Designing a nanobody against a VanZ-like protein

A phenylalanine stands out at this site, the only aromatic side chain on its loops, amid helices and turns rich in lysine and arginine. The target is a VanZ-like domain-containing protein from Ignavibacteria, possibly just one domain of it, and the binder is a nanobody of 112 residues.

Target sequence: MQLNLSLTRLFNLLNKKPFLYVHLPLILYWSFLFIMTSIPVEKLPKFFSTQDKLEHLIAYFVLGILLKMSFTFQRKYTFAKTNSLMLSLIVIYFYAFLDEIHQLFIPGRYCDFFDWIFDIIGGTAGVFLIYYLLRMKQVDKILH

Starting nanobody: EVQLVESGGGLVQAGGSLRLSCVASGITLSSYFMAWYRQPPGNERDWVATIAGGDTDYADSVKGRFTVSRDNAKNTLYLQMNSLEPEDTATYYCWDLADSIWGQGTLVTVSS

Folding the sequences together gives this model.
Amino acid sequence: MQLNLSLTRLFNLLNKKPFLYVHLPLILYWSFLFIMTSIPVEKLPKFFSTQDKLEHLIAYFVLGILLKMSFTFQRKYTFAKTNSLMLSLIVIYFYAFLDEIHQLFIPGRYCDFFDWIFDIIGGTAGVFLIYYLLRMKQVDKILH
Amino acid sequence: EVQLVESGGGLVQAGGSLRLSCVASGITLSSYFMAWYRQPPGNERDWVATIAGGDTDYADSVKGRFTVSRDNAKNTLYLQMNSLEPEDTATYYCWDLADSIWGQGTLVTVSS
Repeated sequence: MQLNLSLTRLFNLLNKKPFLYVHLPLILYWSFLFIMTSIPVEKLPKFFSTQDKLEHLIAYFVLGILLKMSFTFQRKYTFAKTNSLMLSLIVIYFYAFLDEIHQLFIPGRYCDFFDWIFDIIGGTAGVFLIYYLLRMKQVDKILH
Repeated sequence: EVQLVESGGGLVQAGGSLRLSCVASGITLSSYFMAWYRQPPGNERDWVATIAGGDTDYADSVKGRFTVSRDNAKNTLYLQMNSLEPEDTATYYCWDLADSIWGQGTLVTVSS
């Protein structure tokens, strides 16, 4: 009951002001990810350098959430709204690929196939979490 | 397949009232989170109203004039529009969050 009410209020808020609550956080978060992957390894904060695979998984999990929400709640492009699942996955997979190539040019960083795999797993999980949360609306009409 | 079909649009004079309907077909279960949007001629789609479970919310421009409601037995979402103004002229769409689908729209024209 209380969780479904909080989720309902969250989605309504995202729908009312999608730029402030969805698109802006996505832009800021995505920019943060790019900046962090552009910093040489010896200059990174300590906790970023010790859990490399987990960092990839979590970072792309959050990105997947924000990206799926952005396609879902934007109002301008009907195609993107209707196909938000497919487009989110395509953008995640393509960006993860470009991100690994970008790391070839950063001192102390490696292009690593397993990093790309963890990016994809994390991103896919984030996208599908939102996909299933949006479909869990049936809980309110089934509660009783 | 879930399909949404809007109806009830037409020409109405300023100050008049109109009730729009949105019928869900294909799957008979009502969606938890549904919304009305409108697209004025030559403009972007704007949010009008939301119904989520028993909760409703409205855009400031339509509060007190528009009422959204749902009849789950008929798989129908309604938008009651009262005290219509020429600025309410638009194509009105219903939207289902869970399936991320739109109806084809129904045109409302409010004349002076």

All structures and outcomes here are computed, not measured. Numbering runs sequentially along each chain and follows no antibody scheme. Each mutant is made from, and compared with, the best design so far, called the incumbent. The first incumbent is the starting nanobody, which has no reliably predicted position on the target.

1. S31E/L97V/S100D ranks lower than the start. It adds an acid to CDR1 and another to CDR3, and shortens a CDR3 leucine. Neither design docks convincingly, so there are no contacts to compare, and the three effects cannot be separated.

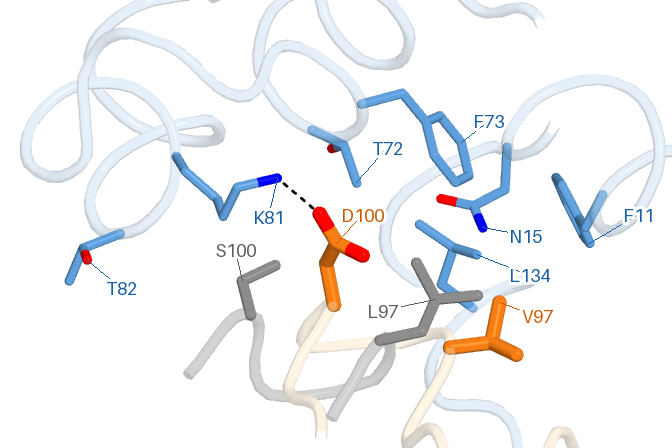
L97V and S100D near target Thr72, Phe73 and Leu134, with old side chains gray, new ones orange and target residues blue. These views use one predicted model apiece and draw its polar contacts as dashes; the text goes by what most predictions agree on, which may be fewer bonds.

2. D55S leaves the ranking about level. Removing this CDR2 charge does nothing to settle the nanobody's placement, and the incumbent stays.

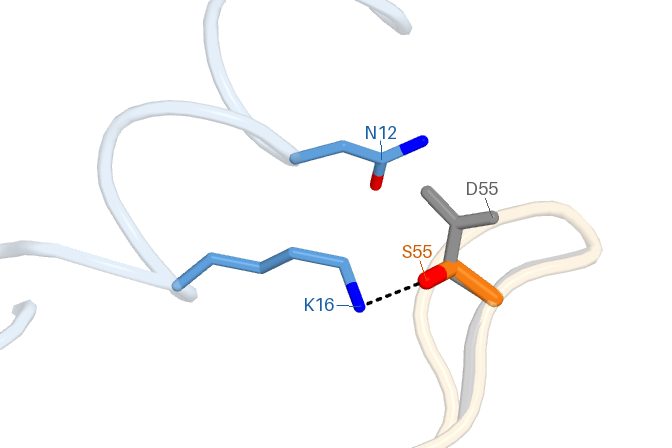
D55S near target Asn12 and Lys16, with the old binder laid onto the new pose.

3. With D55G/D96E/L97W, the design ranks lower. CDR2 loses a side chain while CDR3 gains a longer acid and a large ring. The pose remains uncertain, and no single change can be blamed.

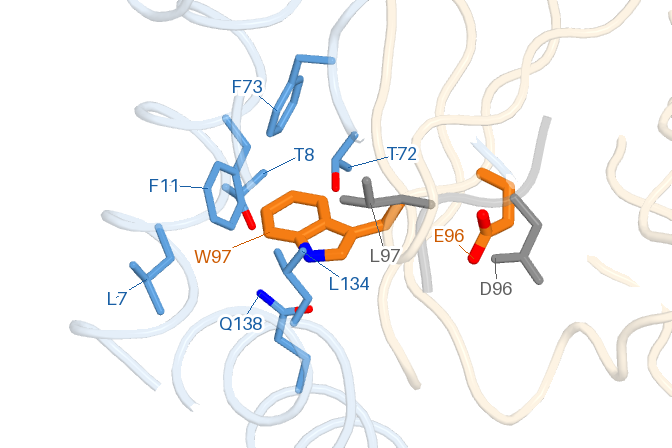
L97W and D96E near target Phe11, Phe73 and Leu134.

4. A98F ranks lower. A phenyl ring in place of a small CDR3 side chain yields no dependable pose, so contacts cannot explain the drop.

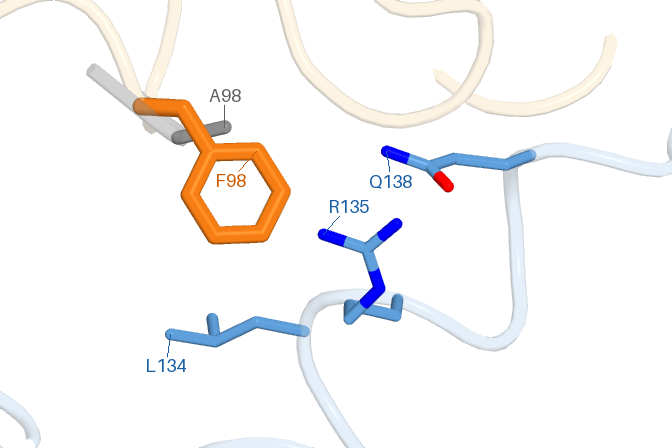
A98F near target Leu134, Arg135 and Gln138, with the old binder laid onto the new pose.

5. L97R ranks below the incumbent. A positive charge in CDR3 may suit this basic surface poorly, but with the placement still unresolved, that is only a conjecture.

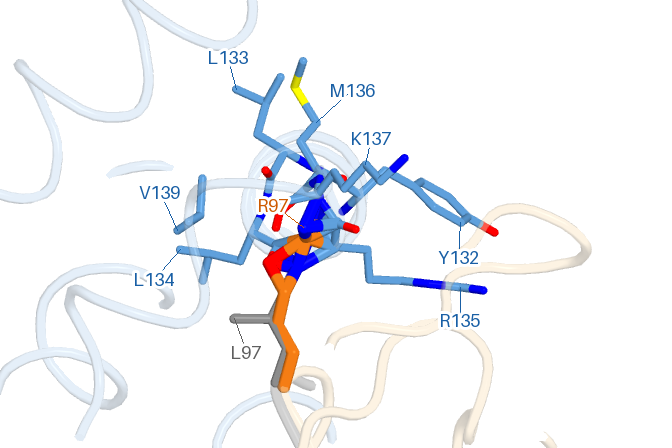
L97R near target Leu134, Arg135 and Lys137, with the old binder laid onto the new pose.

6. S100E ranks far higher and becomes the incumbent. Where serine gave no defined interface, Glu100 in CDR3 forms salt bridges with target Lys68 and Arg135, hydrogen-bonds to Thr72 and Ser84, and rests against Leu134 and Arg135. Glutamate seems to fit this pocket in two ways: its carboxylate meets positive charges and hydroxyl groups, while its methylenes supply reach and a little nonpolar surface.

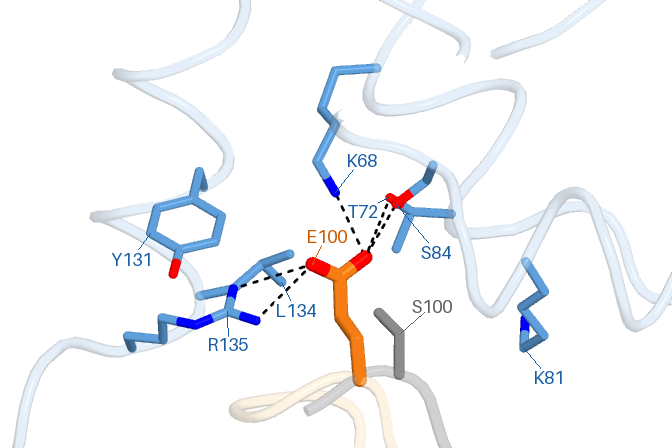
S100E among target Lys68, Thr72, Ser84, Leu134 and Arg135.

7. Y32F ranks lower. In CDR1, Tyr32 lies against target Thr8 and Gln138. Without the hydroxyl, the ring keeps Thr8 but trades Gln138 for Asn12 and Val139. Meanwhile the binder's Glu100 loses its contact with target Leu134, a disturbance that may contribute to the drop.

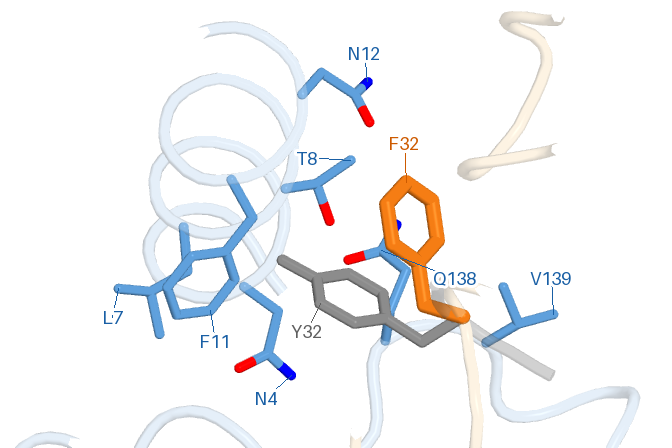
Y32F near target Thr8, Asn12, Gln138 and Val139.

8. The change D57N ranks lower. Asp57 in CDR2 has no consistent partner in the incumbent, and asparagine only grazes target Lys16. These contacts explain little, though losing a negative charge near a basic surface could matter.

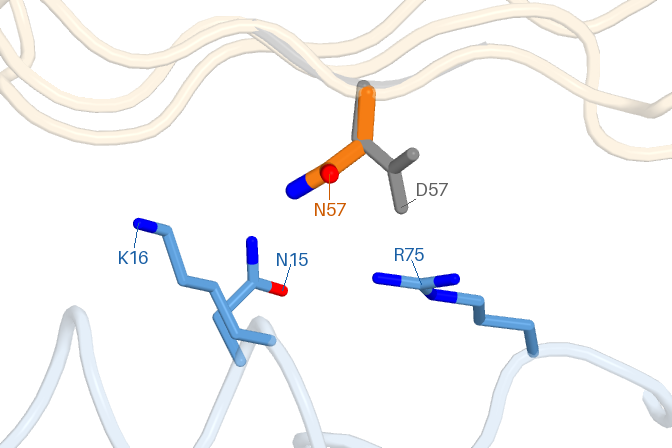
D57N near target Asn15, Lys16 and Arg75, with the old binder laid onto the new pose.

9. F33L/G54D/A98L ranks lower. In CDR1, residue 33 moves from target Phe11 to Asn12 and Asn15. In CDR2, Asp54 loses glycine's faint contact with target Ile142 and Leu143. In CDR3, Leu98 meets target Lys137, whereas alanine brushed Leu134 and Arg135. The whole nanobody shifts, and the loss cannot be assigned to one change.

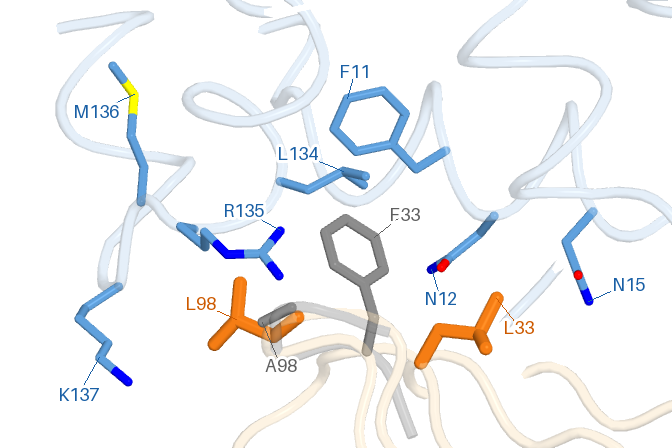
F33L and A98L near target Phe11, Asn12, Asn15 and Lys137.

10. A98S ranks higher and is carried forward with S100E. Ser98 keeps alanine's light contacts with target Leu134 and Arg135 and adds one with Gln138. A small polar group may suit this partly polar edge, although so faint a contact hardly explains the gain.

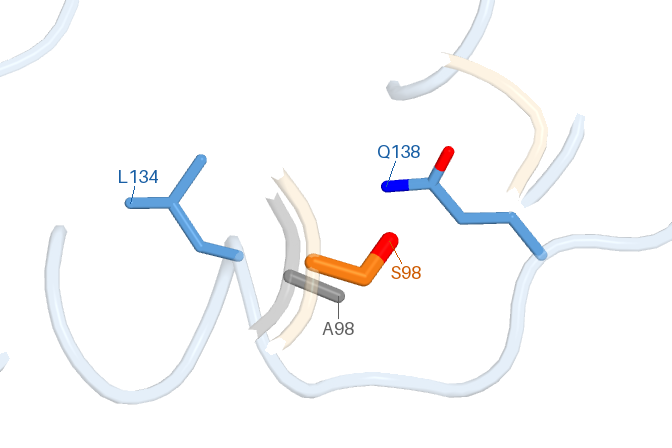
A98S beside target Leu134 and Gln138.

11. L97I ranks lower. Leu97 in CDR3 sits against target Phe73, the loop phenylalanine, and Leu134. Isoleucine only skims these two and Asn15, and the binder's framework Tyr37 loses contact with target Thr78. The isomers are similarly hydrophobic, so shape probably matters: branching nearer the backbone seems to fill this patch less well.

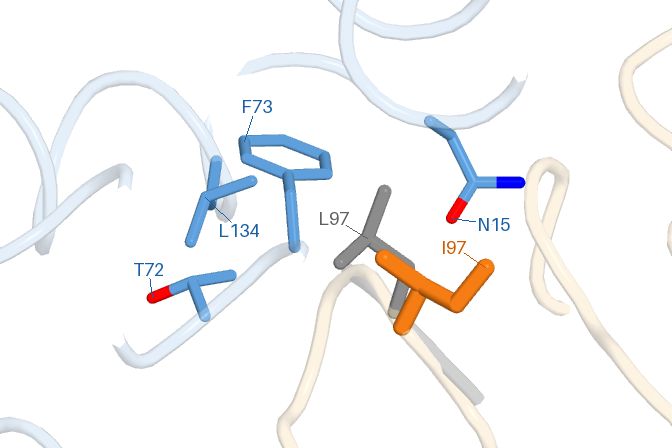
L97I near target Asn15, Phe73 and Leu134.

12. For S30L/Y32R/E100Q, the ranking is far lower. In the incumbent, Ser30 brushes target Gln138, Tyr32 lies against Thr8, Gln138 and Asp140, and Glu100 holds its polar network. The mutant has no trustworthy pose at all. Neutralizing Glu100 is a likely cause, since glutamine cannot form salt bridges, but the two CDR1 changes may contribute.

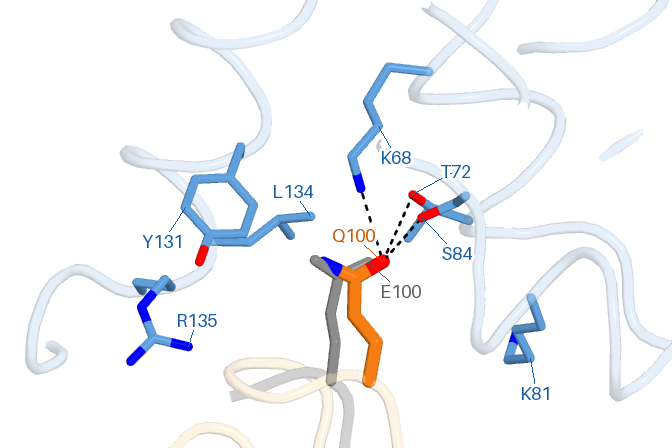
E100Q among target Lys68, Thr72, Ser84 and Arg135.

13. Y32V ranks lower. Of tyrosine's partners on the target, Thr8, Gln138 and Asp140, valine keeps only Thr8. It appears too short to span the gap between these two stretches of the target chain.

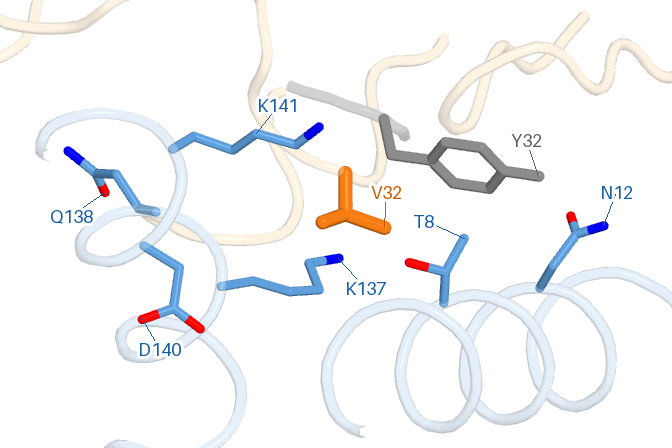
Y32V near target Thr8, Gln138 and Asp140.

14. Y32F/F33L/G54S ranks higher, and all three changes enter the incumbent. Phe32 keeps target Thr8 and Gln138, exchanges Asp140 for Asn12, and gains a backbone hydrogen bond to Gln138. Leu33 settles against target Asn15, where phenylalanine only skimmed Phe11 and Asn12. Residue 54 moves its light touch from target Leu143 to Ile142. Y32F alone and F33L in other company both ranked lower, before Ser98 was present, so their effects may depend on context. The credit belongs to the combination.

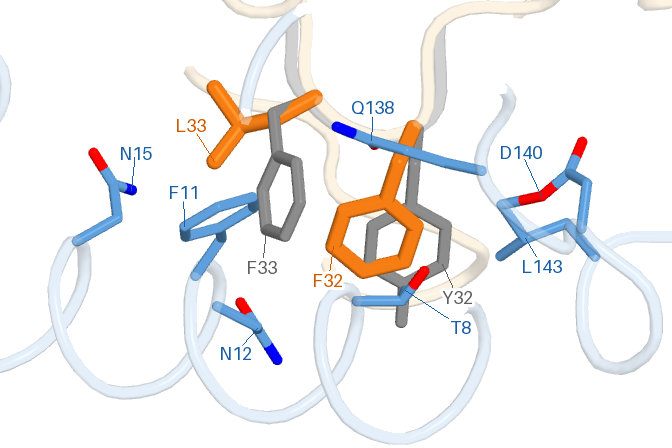
Y32F and F33L near target Thr8, Asn12, Asn15 and Gln138.

15. L97A ranks far lower. Alanine keeps neither of leucine's contacts, target Phe73 and Leu134, and the pose shifts. The binder's Leu33 now reaches Phe73, Ser98 makes a backbone hydrogen bond to target Arg135, and Asp99 swaps its own backbone bond to that arginine for a salt bridge. Glu100, however, loses target Thr72 and Leu134. The new contacts evidently do not compensate, suggesting that Leu97 both covers a hydrophobic patch and helps position CDR3.

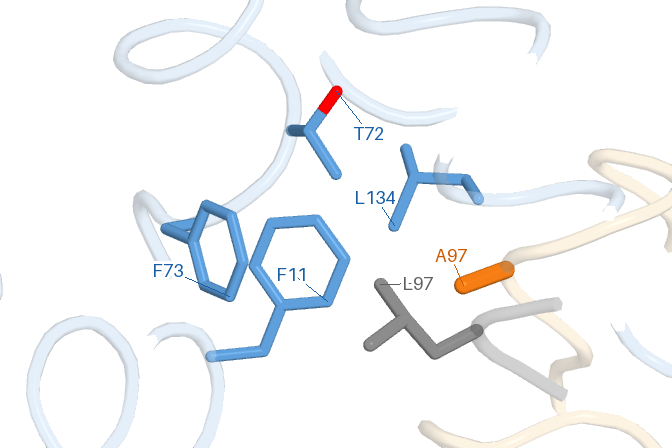
L97A near target Phe73 and Leu134.

16. D57E ranks about the same, so the incumbent stays. By this stage Asp57 forms a salt bridge with target Arg75, and glutamate preserves it. A long, flexible arginine can presumably accommodate either length of acid.

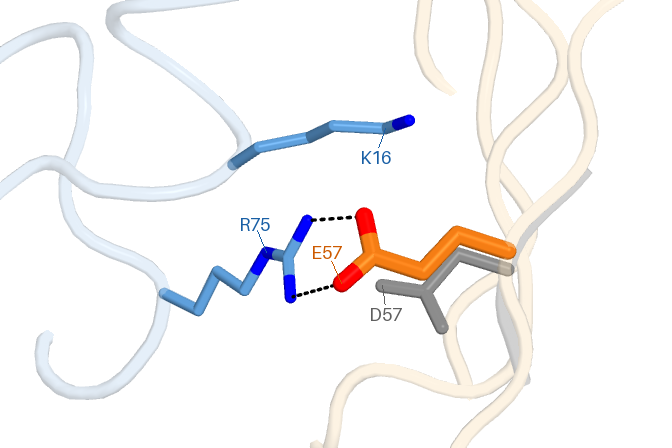
D57E near target Lys16 and Arg75.

17. Under E100T, the design ranks far lower. Glu100's salt bridges to target Lys68 and Arg135 and hydrogen bonds to Thr72 and Ser84 give way to an undefined pose. This single change confirms how much the modelled complex depends on the glutamate. Threonine, like the original serine, lacks both its charge and its reach.

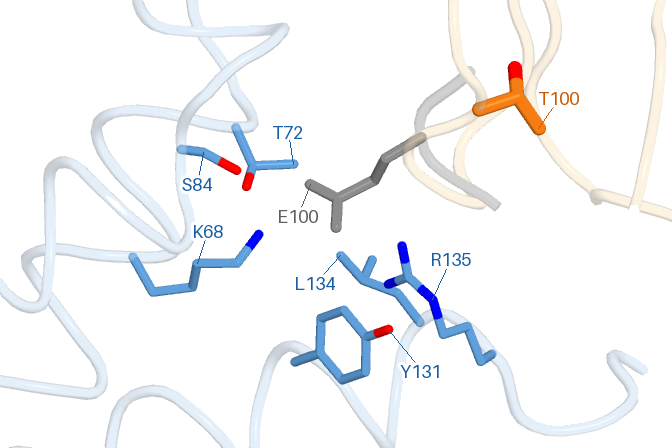
E100T near target Lys68, Thr72, Ser84 and Arg135, with the mutant laid onto the earlier design's pose.

18. T50V ranks far lower. Both residues at this CDR2 position only graze target Asn15 and Arg75, yet the pose shifts and the binder's Phe32 no longer lies against target Gln138. Valine replaces a hydroxyl with a methyl at nearly the same size, so polarity may matter here, but the direct contacts do not explain so large a fall.

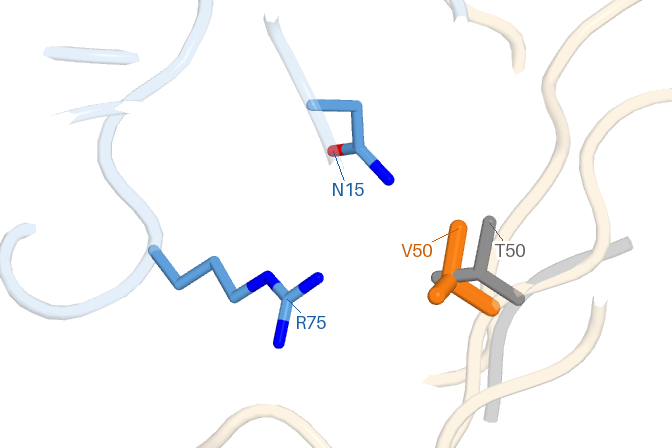
T50V near target Asn15 and Arg75.

The best design is mutant 14, which carries Y32F/F33L/G54S/A98S/S100E. It ranks far higher than the start, and its predicted interface is of moderate confidence.

Final nanobody: EVQLVESGGGLVQAGGSLRLSCVASGITLSSFLMAWYRQPPGNERDWVATIAGSDTDYADSVKGRFTVSRDNAKNTLYLQMNSLEPEDTATYYCWDLSDEIWGQGTLVTVSS

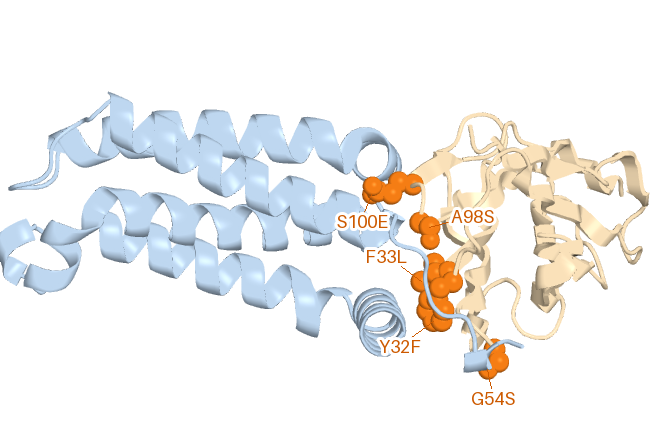
The whole final complex, with the target pale blue, the binder pale orange and the side chains that differ from the start as orange spheres.

The predictions favor, above all, two side chains in CDR3: a glutamate at 100 reaching target Lys68, Arg135, Thr72 and Ser84, and a leucine at 97 covering target Phe73 and Leu134. Between them, serine is preferred at 98, and the backbone of Asp99 bonds to target Arg135. In CDR1 they favor an aromatic ring at 32 spanning target Thr8 and Gln138, with phenylalanine preferred only in the combination that includes Leu33 and Ser54. In CDR2 they favor threonine at 50 and either acid at 57, facing target Arg75.

Other contacts in the final model are untested in that pose. The binder's Asp55 pairs with target Lys16, Trp47 lies on Arg75, and Trp95 on Lys81. Its framework Tyr37, Arg45 and Trp102 gather around target Thr78, with Trp102 also hydrogen-bonding to Thr82.

For predicted binding, the things to avoid are a short or uncharged residue at 100, a smaller or β-branched one at 97, valine at 32 or 50, loss of the charge at 57, and probably bulk at 98.